The target was a DUF5329 domain-containing protein, possibly a single domain of it, and the binder was a 121-residue nanobody. No binding was measured: all structures and outcomes came from computational prediction.

Target sequence: MQKMILPALLLSVFTSAQAITPQADGEVQQLLSFVGKSQCTFIRSGSSYSAKEAQDHLSMKYGKAKDKISSSEDFINEVASKSYLTGKPYSVQCPKTSEQPAKNWLNTELKRLRGAQKS

Starting nanobody: EVQLVESGGGLVQAGGSLRLSCAASGRTSSIDVMGWFRQAPGKERTFVARIRLSDGSTYYADSVKGRFTISRDNAKNTVYLQMNSLKPEDTAIYYCAAETDDWRLKSDVYWGQGTQVTVSS

Structure prediction before any mutation:
Amino acid sequence: MQKMILPALLLSVFTSAQAITPQADGEVQQLLSFVGKSQCTFIRSGSSYSAKEAQDHLSMKYGKAKDKISSSEDFINEVASKSYLTGKPYSVQCPKTSEQPAKNWLNTELKRLRGAQKS
Amino acid sequence: EVQLVESGGGLVQAGGSLRLSCAASGRTSSIDVMGWFRQAPGKERTFVARIRLSDGSTYYADSVKGRFTISRDNAKNTVYLQMNSLKPEDTAIYYCAAETDDWRLKSDVYWGQGTQVTVSS
Repeated sequence: MQKMILPALLLSVFTSAQAITPQADGEVQQLLSFVGKSQCTFIRSGSSYSAKEAQDHLSMKYGKAKDKISSSEDFINEVASKSYLTGKPYSVQCPKTSEQPAKNWLNTELKRLRGAQKS
Repeated sequence: EVQLVESGGGLVQAGGSLRLSCAASGRTSSIDVMGWFRQAPGKERTFVARIRLSDGSTYYADSVKGRFTISRDNAKNTVYLQMNSLKPEDTAIYYCAAETDDWRLKSDVYWGQGTQVTVSS
């Protein structure tokens, strides 16, 4: 790709597709904190894990994946909601609620975080 | 932790066959799925096949269905990839992968070092 065809602004767009932005990293850190502070039980393959165990595990997965994802949506979709090889979904069960996919639960929180920033 | 060692790669003529092996060691009781990925020069690593160790169920990439067969020997903690009707497009480094079902381990996916498969025309 020729430099003179790409204004300096477009060059930064190409490289950012390979790396998470500071804003997206901040959102992921808030999601990980939300997991750890929850009173929810996290379920993978029929085994249950505490909120702290889930936070620690998902933080480890994030650290290994962050140079391969570019957004907090990518974190939810590819890292925090399912197993890597099979795509088998993780579940979460919070007090007073039924078990639900972790993907749905985290997406709801992401929307809440972004909505709060507008006010 | 889990270690994976691939073997069986090599040079083969188009239309030929190879059998890859992947032996697992370490915390193998926590492995629920094993599989194969491949990476051609200058390309991303792509899925080839996987097998669930508990029930033997398999899943294949469309590009290899009917030509490749994944199988297991749980007593040896080993999976195999039988590759038949090989094409030049199958030339790649083949990586074994294992996914564990225990979130208390330091990783959820473990990789081997890879074995080269080269298919000449």

The target's site spanned a strand-and-loop stretch from R44 to Y49, a helical face including H57, K61 and K64, and a loop from S83 to Y90. The nanobody, numbered sequentially rather than by an antibody scheme, approached it mainly through CDR3. Each round modified the reference, the best design up to that point, and was compared with it.

## Round 1: R52L

R52L in CDR2 gave a predicted gain. Both arginine and leucine only grazed target T86, so the local contacts did not explain it. Elsewhere, binder D32 and D108 formed salt bridges with target R44 and K64, while binder R50 stopped packing on T86. Removing a positive charge may have suited this arginine- and lysine-rich site. This design became the reference.

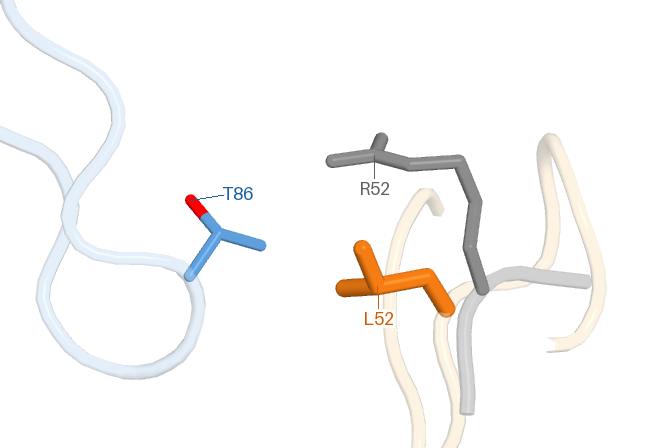
R52L beside target T86, with the old side chain gray, the new one orange and target residues blue. These views use one predicted model apiece and draw its polar contacts as dashes; the text follows the consensus of the predictions, so the two can differ.

## Round 2: R50Y

Computed binding went up with R50Y, also in CDR2. The arginine had only brushed target L85, whereas the tyrosine packed against T86. A neutral aromatic ring probably made a better neighbor for this leucine and threonine than a charged group did. Y50 was carried forward.

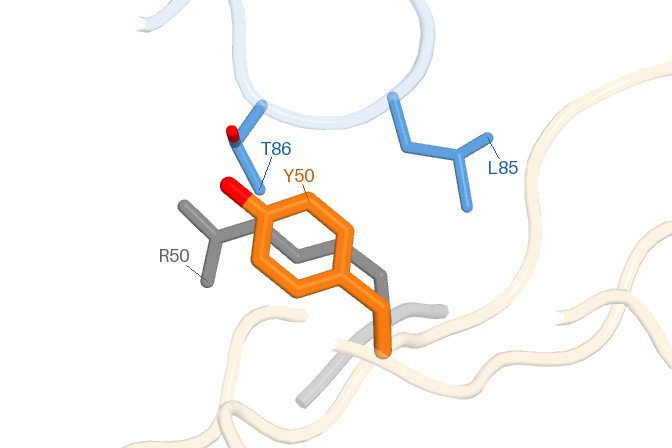
R50Y with target L85 and T86.

## Round 3: E99Q and W103Y

Together, the CDR3 replacements E99Q and W103Y caused a large predicted loss, and the complex could no longer be modelled reliably. Binder E99 had formed a salt bridge with target R44, packed along S83 to L85 and hydrogen-bonded to the backbone of Y84 and L85. Binder W103 had lain against target F42, R44, Y49, A54, H57 and Y90. Two extensively connected residues changed at once, so this round alone could not apportion the loss. Both were restored.

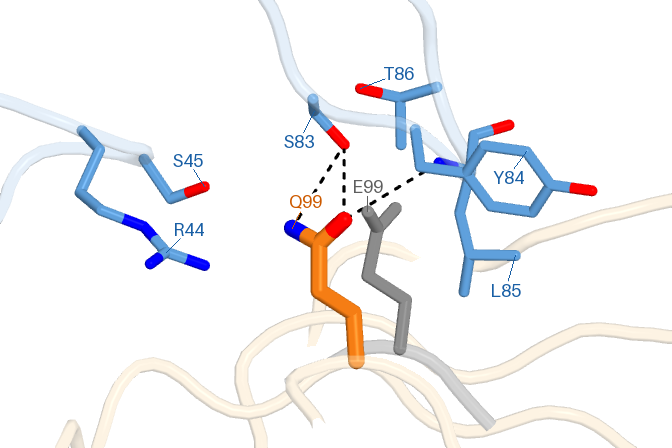
E99Q with target R44, S45 and S83 to T86.

## Round 4: W103F

W103F was predicted to be severely damaging and was dropped. The tryptophan had combined broad packing with a hydrogen bond to target H57; the smaller phenylalanine, which has no side-chain donor, only skimmed D56 and H57. The nanobody shifted, and binder D32 and E99 lost their salt bridges to target R44. New contacts with target S45 and K88 apparently did not compensate.

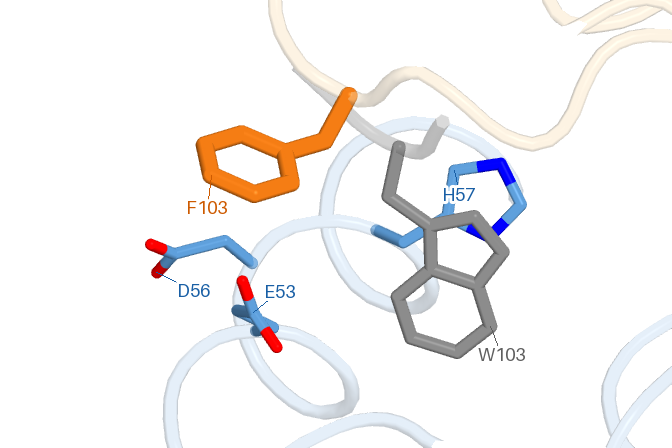
W103F near target E53, D56 and H57, with the old binder laid onto the new pose.

## Round 5: S107N

S107N in CDR3 underperformed in silico and was not kept. Asparagine hydrogen-bonded to target K64 just as serine had. Binder D32 even gained a hydrogen bond to target S45, and binder V109 reached target L85, so the contacts left the loss unexplained.

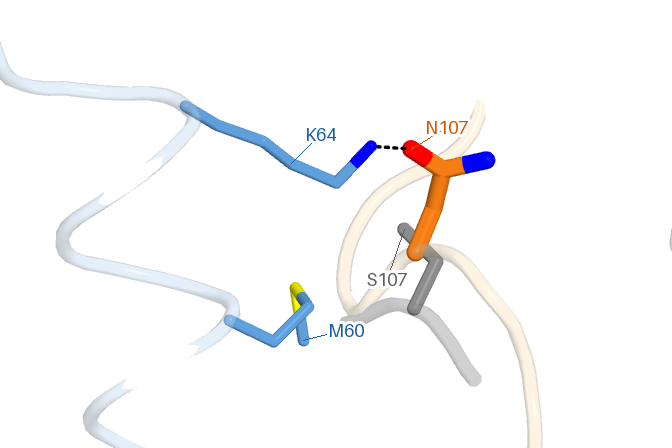
S107N with target M60 and K64.

## Round 6: W103Y

On its own, W103Y was predicted to be tolerated, with essentially no change. Tyrosine left the tryptophan's site and packed on target M60. The pose shifted, breaking the D32 and E99 salt bridges to target R44, while binder D32, L52 and S54 engaged target S45.

The tryptophan's contacts were thus dispensable in this alternative arrangement, though why tyrosine fared so much better than phenylalanine was unclear. The result also implicated E99Q, alone or in combination, in round 3. The reference stayed as it was.

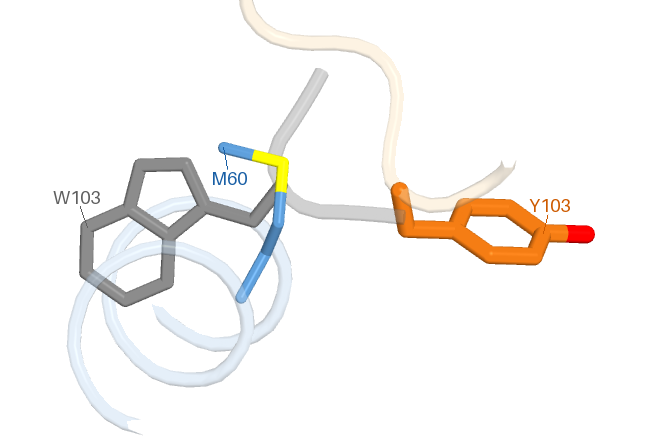
W103Y near target M60, with the old binder laid onto the new pose.

## Round 7: S107N and V109I

Computed binding went down when S107N was paired with V109I in CDR3. N107 kept the hydrogen bond to target K64, and isoleucine extended the valine's packing from target Y84 to L85 as well. That extra hydrophobic contact did not overcome the loss already seen with S107N alone, and neither replacement was retained.

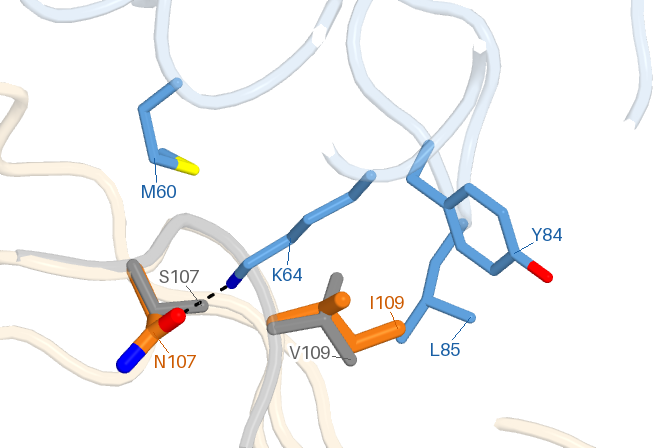
V109I and S107N with target M60, K64, Y84 and L85.

## Round 8: D101E and D102N

The adjacent CDR3 replacements D101E and D102N produced a predicted loss. Glutamate preserved the backbone hydrogen bond to target Y49 but gave up the aspartate's packing on R44. Position 102 had only marginal contact with Y49 before and after. The lost packing or the removed negative charge might have mattered, but the two were not separated. The pair was discarded.

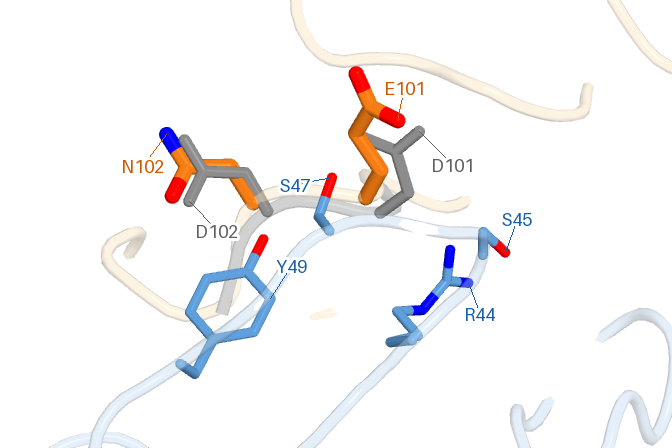
D101E and D102N with target R44, S45, S47 and Y49.

## Round 9: A97F and D101E

Combining A97F, at the base of CDR3, with D101E sent computed binding sharply down and left no trustworthy pose. The alanine had sat at the edge of contact with target L85, and the aspartate had engaged R44 and Y49. Since the D101E design in round 8 still docked, the likelier cause was a phenyl ring too bulky for the space beside L85. The reference was unchanged.

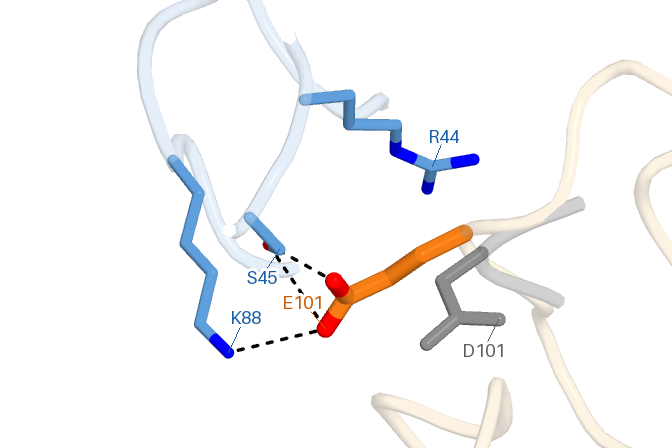
D101E with target R44, S45 and K88.

## Round 10: D101Q and D108E

D101Q and D108E, both in CDR3, brought a large predicted gain. Where D101 had packed on target R44 and made a backbone hydrogen bond to Y49, glutamine hydrogen-bonded to R44, H57 and Y90 and packed on R44, Y49 and H57. Its neutral amide, both donor and acceptor, plausibly suited this mixed polar and aromatic cluster. Position 108 traded packing on target M60 and a salt bridge with K64 for packing on Y84, while staying against K61.

The pose shifted too. Binder D32 and E99 lost their salt bridges to target R44, D32 hydrogen-bonded to Y49, and D32 and L52 settled against S45. Binder W103 now lay on target D56 and H57. Neither replacement was tested alone, so the credit belonged to the pair, which entered the reference.

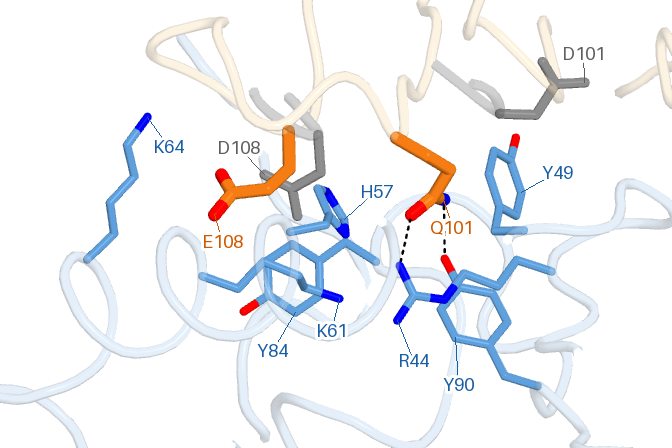
D101Q and D108E with target R44, Y49, H57, K61, K64, Y84 and Y90.

## Round 11: L52R, W103A and S107N

The combination of L52R, W103A and S107N was predicted to be damaging. Arginine packed on target S45 as leucine had, alanine kept the tryptophan's contact with D56 but not H57, and asparagine hydrogen-bonded to K64. Binder D32 lost its bond to target Y49. Binder E99 lost contacts with target Y84 and Y90, though it gained a bond to the L85 backbone. These indirect losses may have mattered, but no single replacement could be blamed, and the set was dropped.

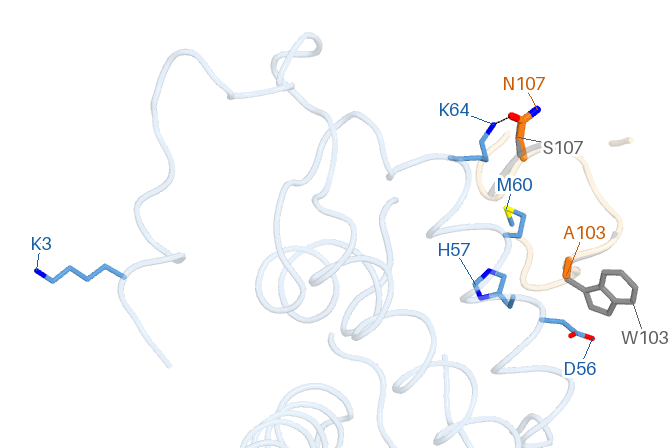
W103A and S107N with target K3, D56, H57, M60 and K64.

## Round 12: L52R, L105N and S107N

With L52R, L105N in CDR3 and S107N, the design underperformed in silico by a wide margin. Position 52 lost its packing on target S45 and position 105 its faint contact with M60 and K64, while N107 bonded to K64. The nanobody moved, restoring the D32 and E99 salt bridges to target R44 but pulling D32 off S45 and Y49. Those salt bridges were evidently no guarantee of a favorable prediction. The reference stood.

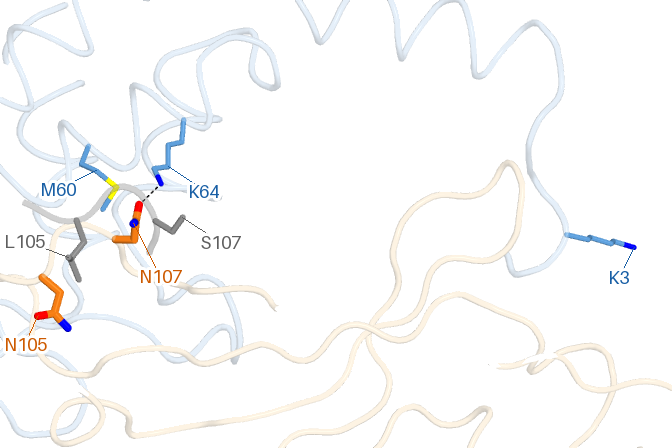
S107N and L105N with target K3, M60 and K64.

## Round 13: R104K

R104K in CDR3 left computed binding about level. The arginine had paired with target E53 in the starting design, but by now neither it nor lysine contacted the target consistently. A charge-preserving swap at such a position would be expected to matter little, and R104 stayed.

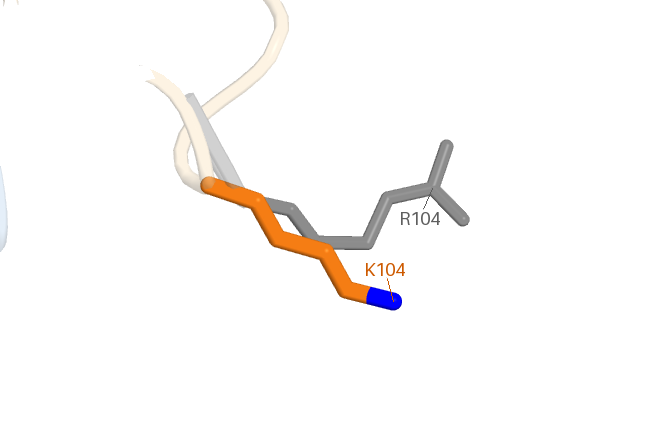
R104K, with no target residue near enough to be drawn.

## Round 14: W103A, L105N and S107N

A design bearing W103A, L105N and S107N outperformed the reference in silico. Direct contacts were sparse: A103 kept target D56 but released H57, N105 grazed M60, and N107 grazed M60 and K64. The additions came elsewhere, as binder V33 packed on target L85, and binder S54 and E99 hydrogen-bonded to the backbones of target S45 and L85, respectively.

Trimming bulky hydrophobic groups from CDR3 may have let the rest of the nanobody seat better. Unlike rounds 11 and 12, this design also kept L52, consistent with the preference in round 1. All three replacements were carried forward as a set, although S107N alone had been unfavorable in an earlier background.

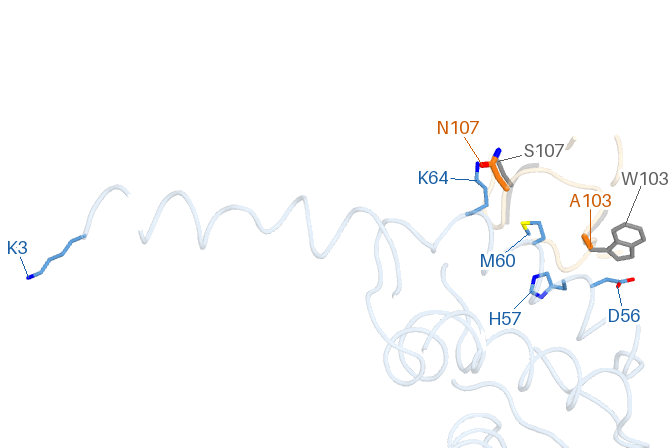
W103A and S107N with target K3, D56, H57, M60 and K64.

## Round 15: D32M and V33L

D32M and V33L in CDR1 led to a large predicted loss. Methionine packed on target R44 and Y49 but could not reproduce the aspartate's hydrogen bond to Y49, and it left S45. Leucine touched target L85 and T86 as valine had. Binder E99 also lost its packing on target Y84 and its bond to the L85 backbone, and binder S54 left target G46. Either the missing polar group or the added bulk could have been responsible. Both replacements were rejected.

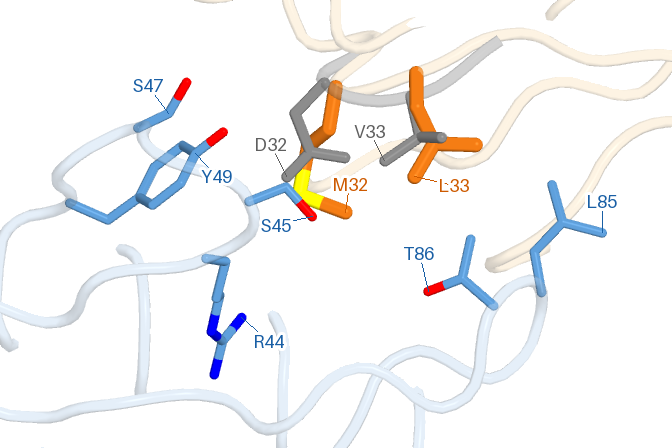
D32M and V33L with target R44, S45, S47, Y49, L85 and T86.

## Round 16: A97I

Computed binding fell with A97I. Isoleucine packed on target L85 as alanine had, and binder Y50 joined it, but binder F37 and V109 lost hold of that leucine and E99 lost its hydrogen bond to target Y90. As suspected for A97F, a larger side chain seemed to crowd the residues surrounding L85. Alanine was retained.

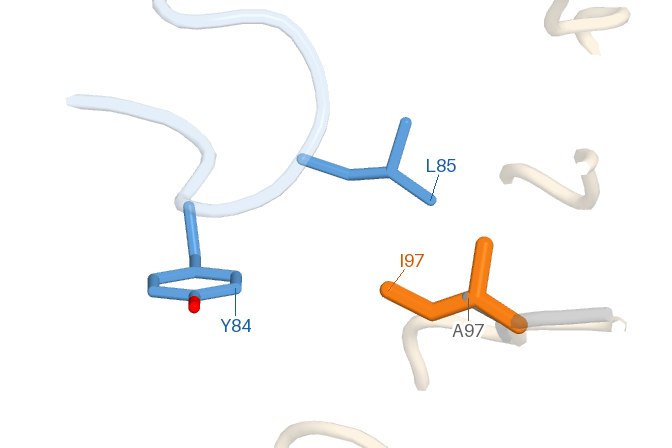
A97I with target Y84 and L85.

## The final design and what the target favored

The best design came from round 14 and carried R50Y, R52L, D101Q, W103A, L105N, S107N and D108E. It showed a large predicted gain over the start, with a confidently modelled interface.

Final nanobody: EVQLVESGGGLVQAGGSLRLSCAASGRTSSIDVMGWFRQAPGKERTFVAYILLSDGSTYYADSVKGRFTISRDNAKNTVYLQMNSLKPEDTAIYYCAAETQDARNKNEVYWGQGTQVTVSS

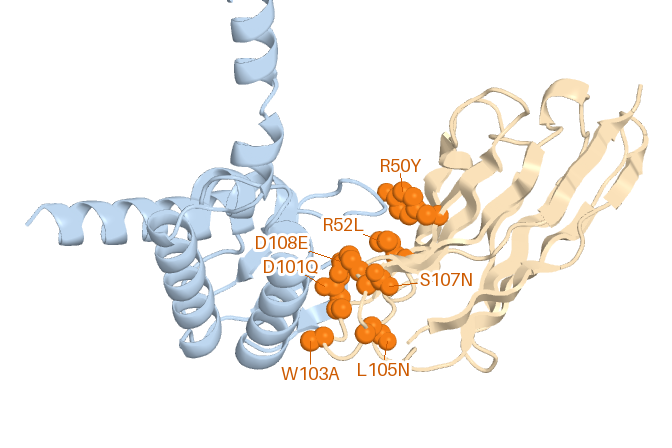
The final complex, with the target pale blue, the binder pale orange and side chains that differ from the start as orange spheres.

The predictions favored a snug hydrophobic pocket for target L85, built from binder V33, F37, A97, V109 and W111, with the aromatic Y50 against target T86. They also favored polar side chains that made several contacts each: binder E99 along target S83 to L85 and Y90, Q101 among R44, Y49, H57 and Y90, and E108 bonding to H57 and forming a salt bridge with K61. Around target S45, the preferred arrangement had a neutral leucine at binder position 52, S54 bonding to the backbone and D32 reaching Y49.

The changes to avoid, by these predictions, were bulk at binder position 97, arginine at 50 or 52, and larger hydrophobic residues at 32 and 33 together; removing the charge of E99 was also suspect. Position 103 depended on context, with phenylalanine faring poorly in the early pose and alanine accepted later alongside N105 and N107.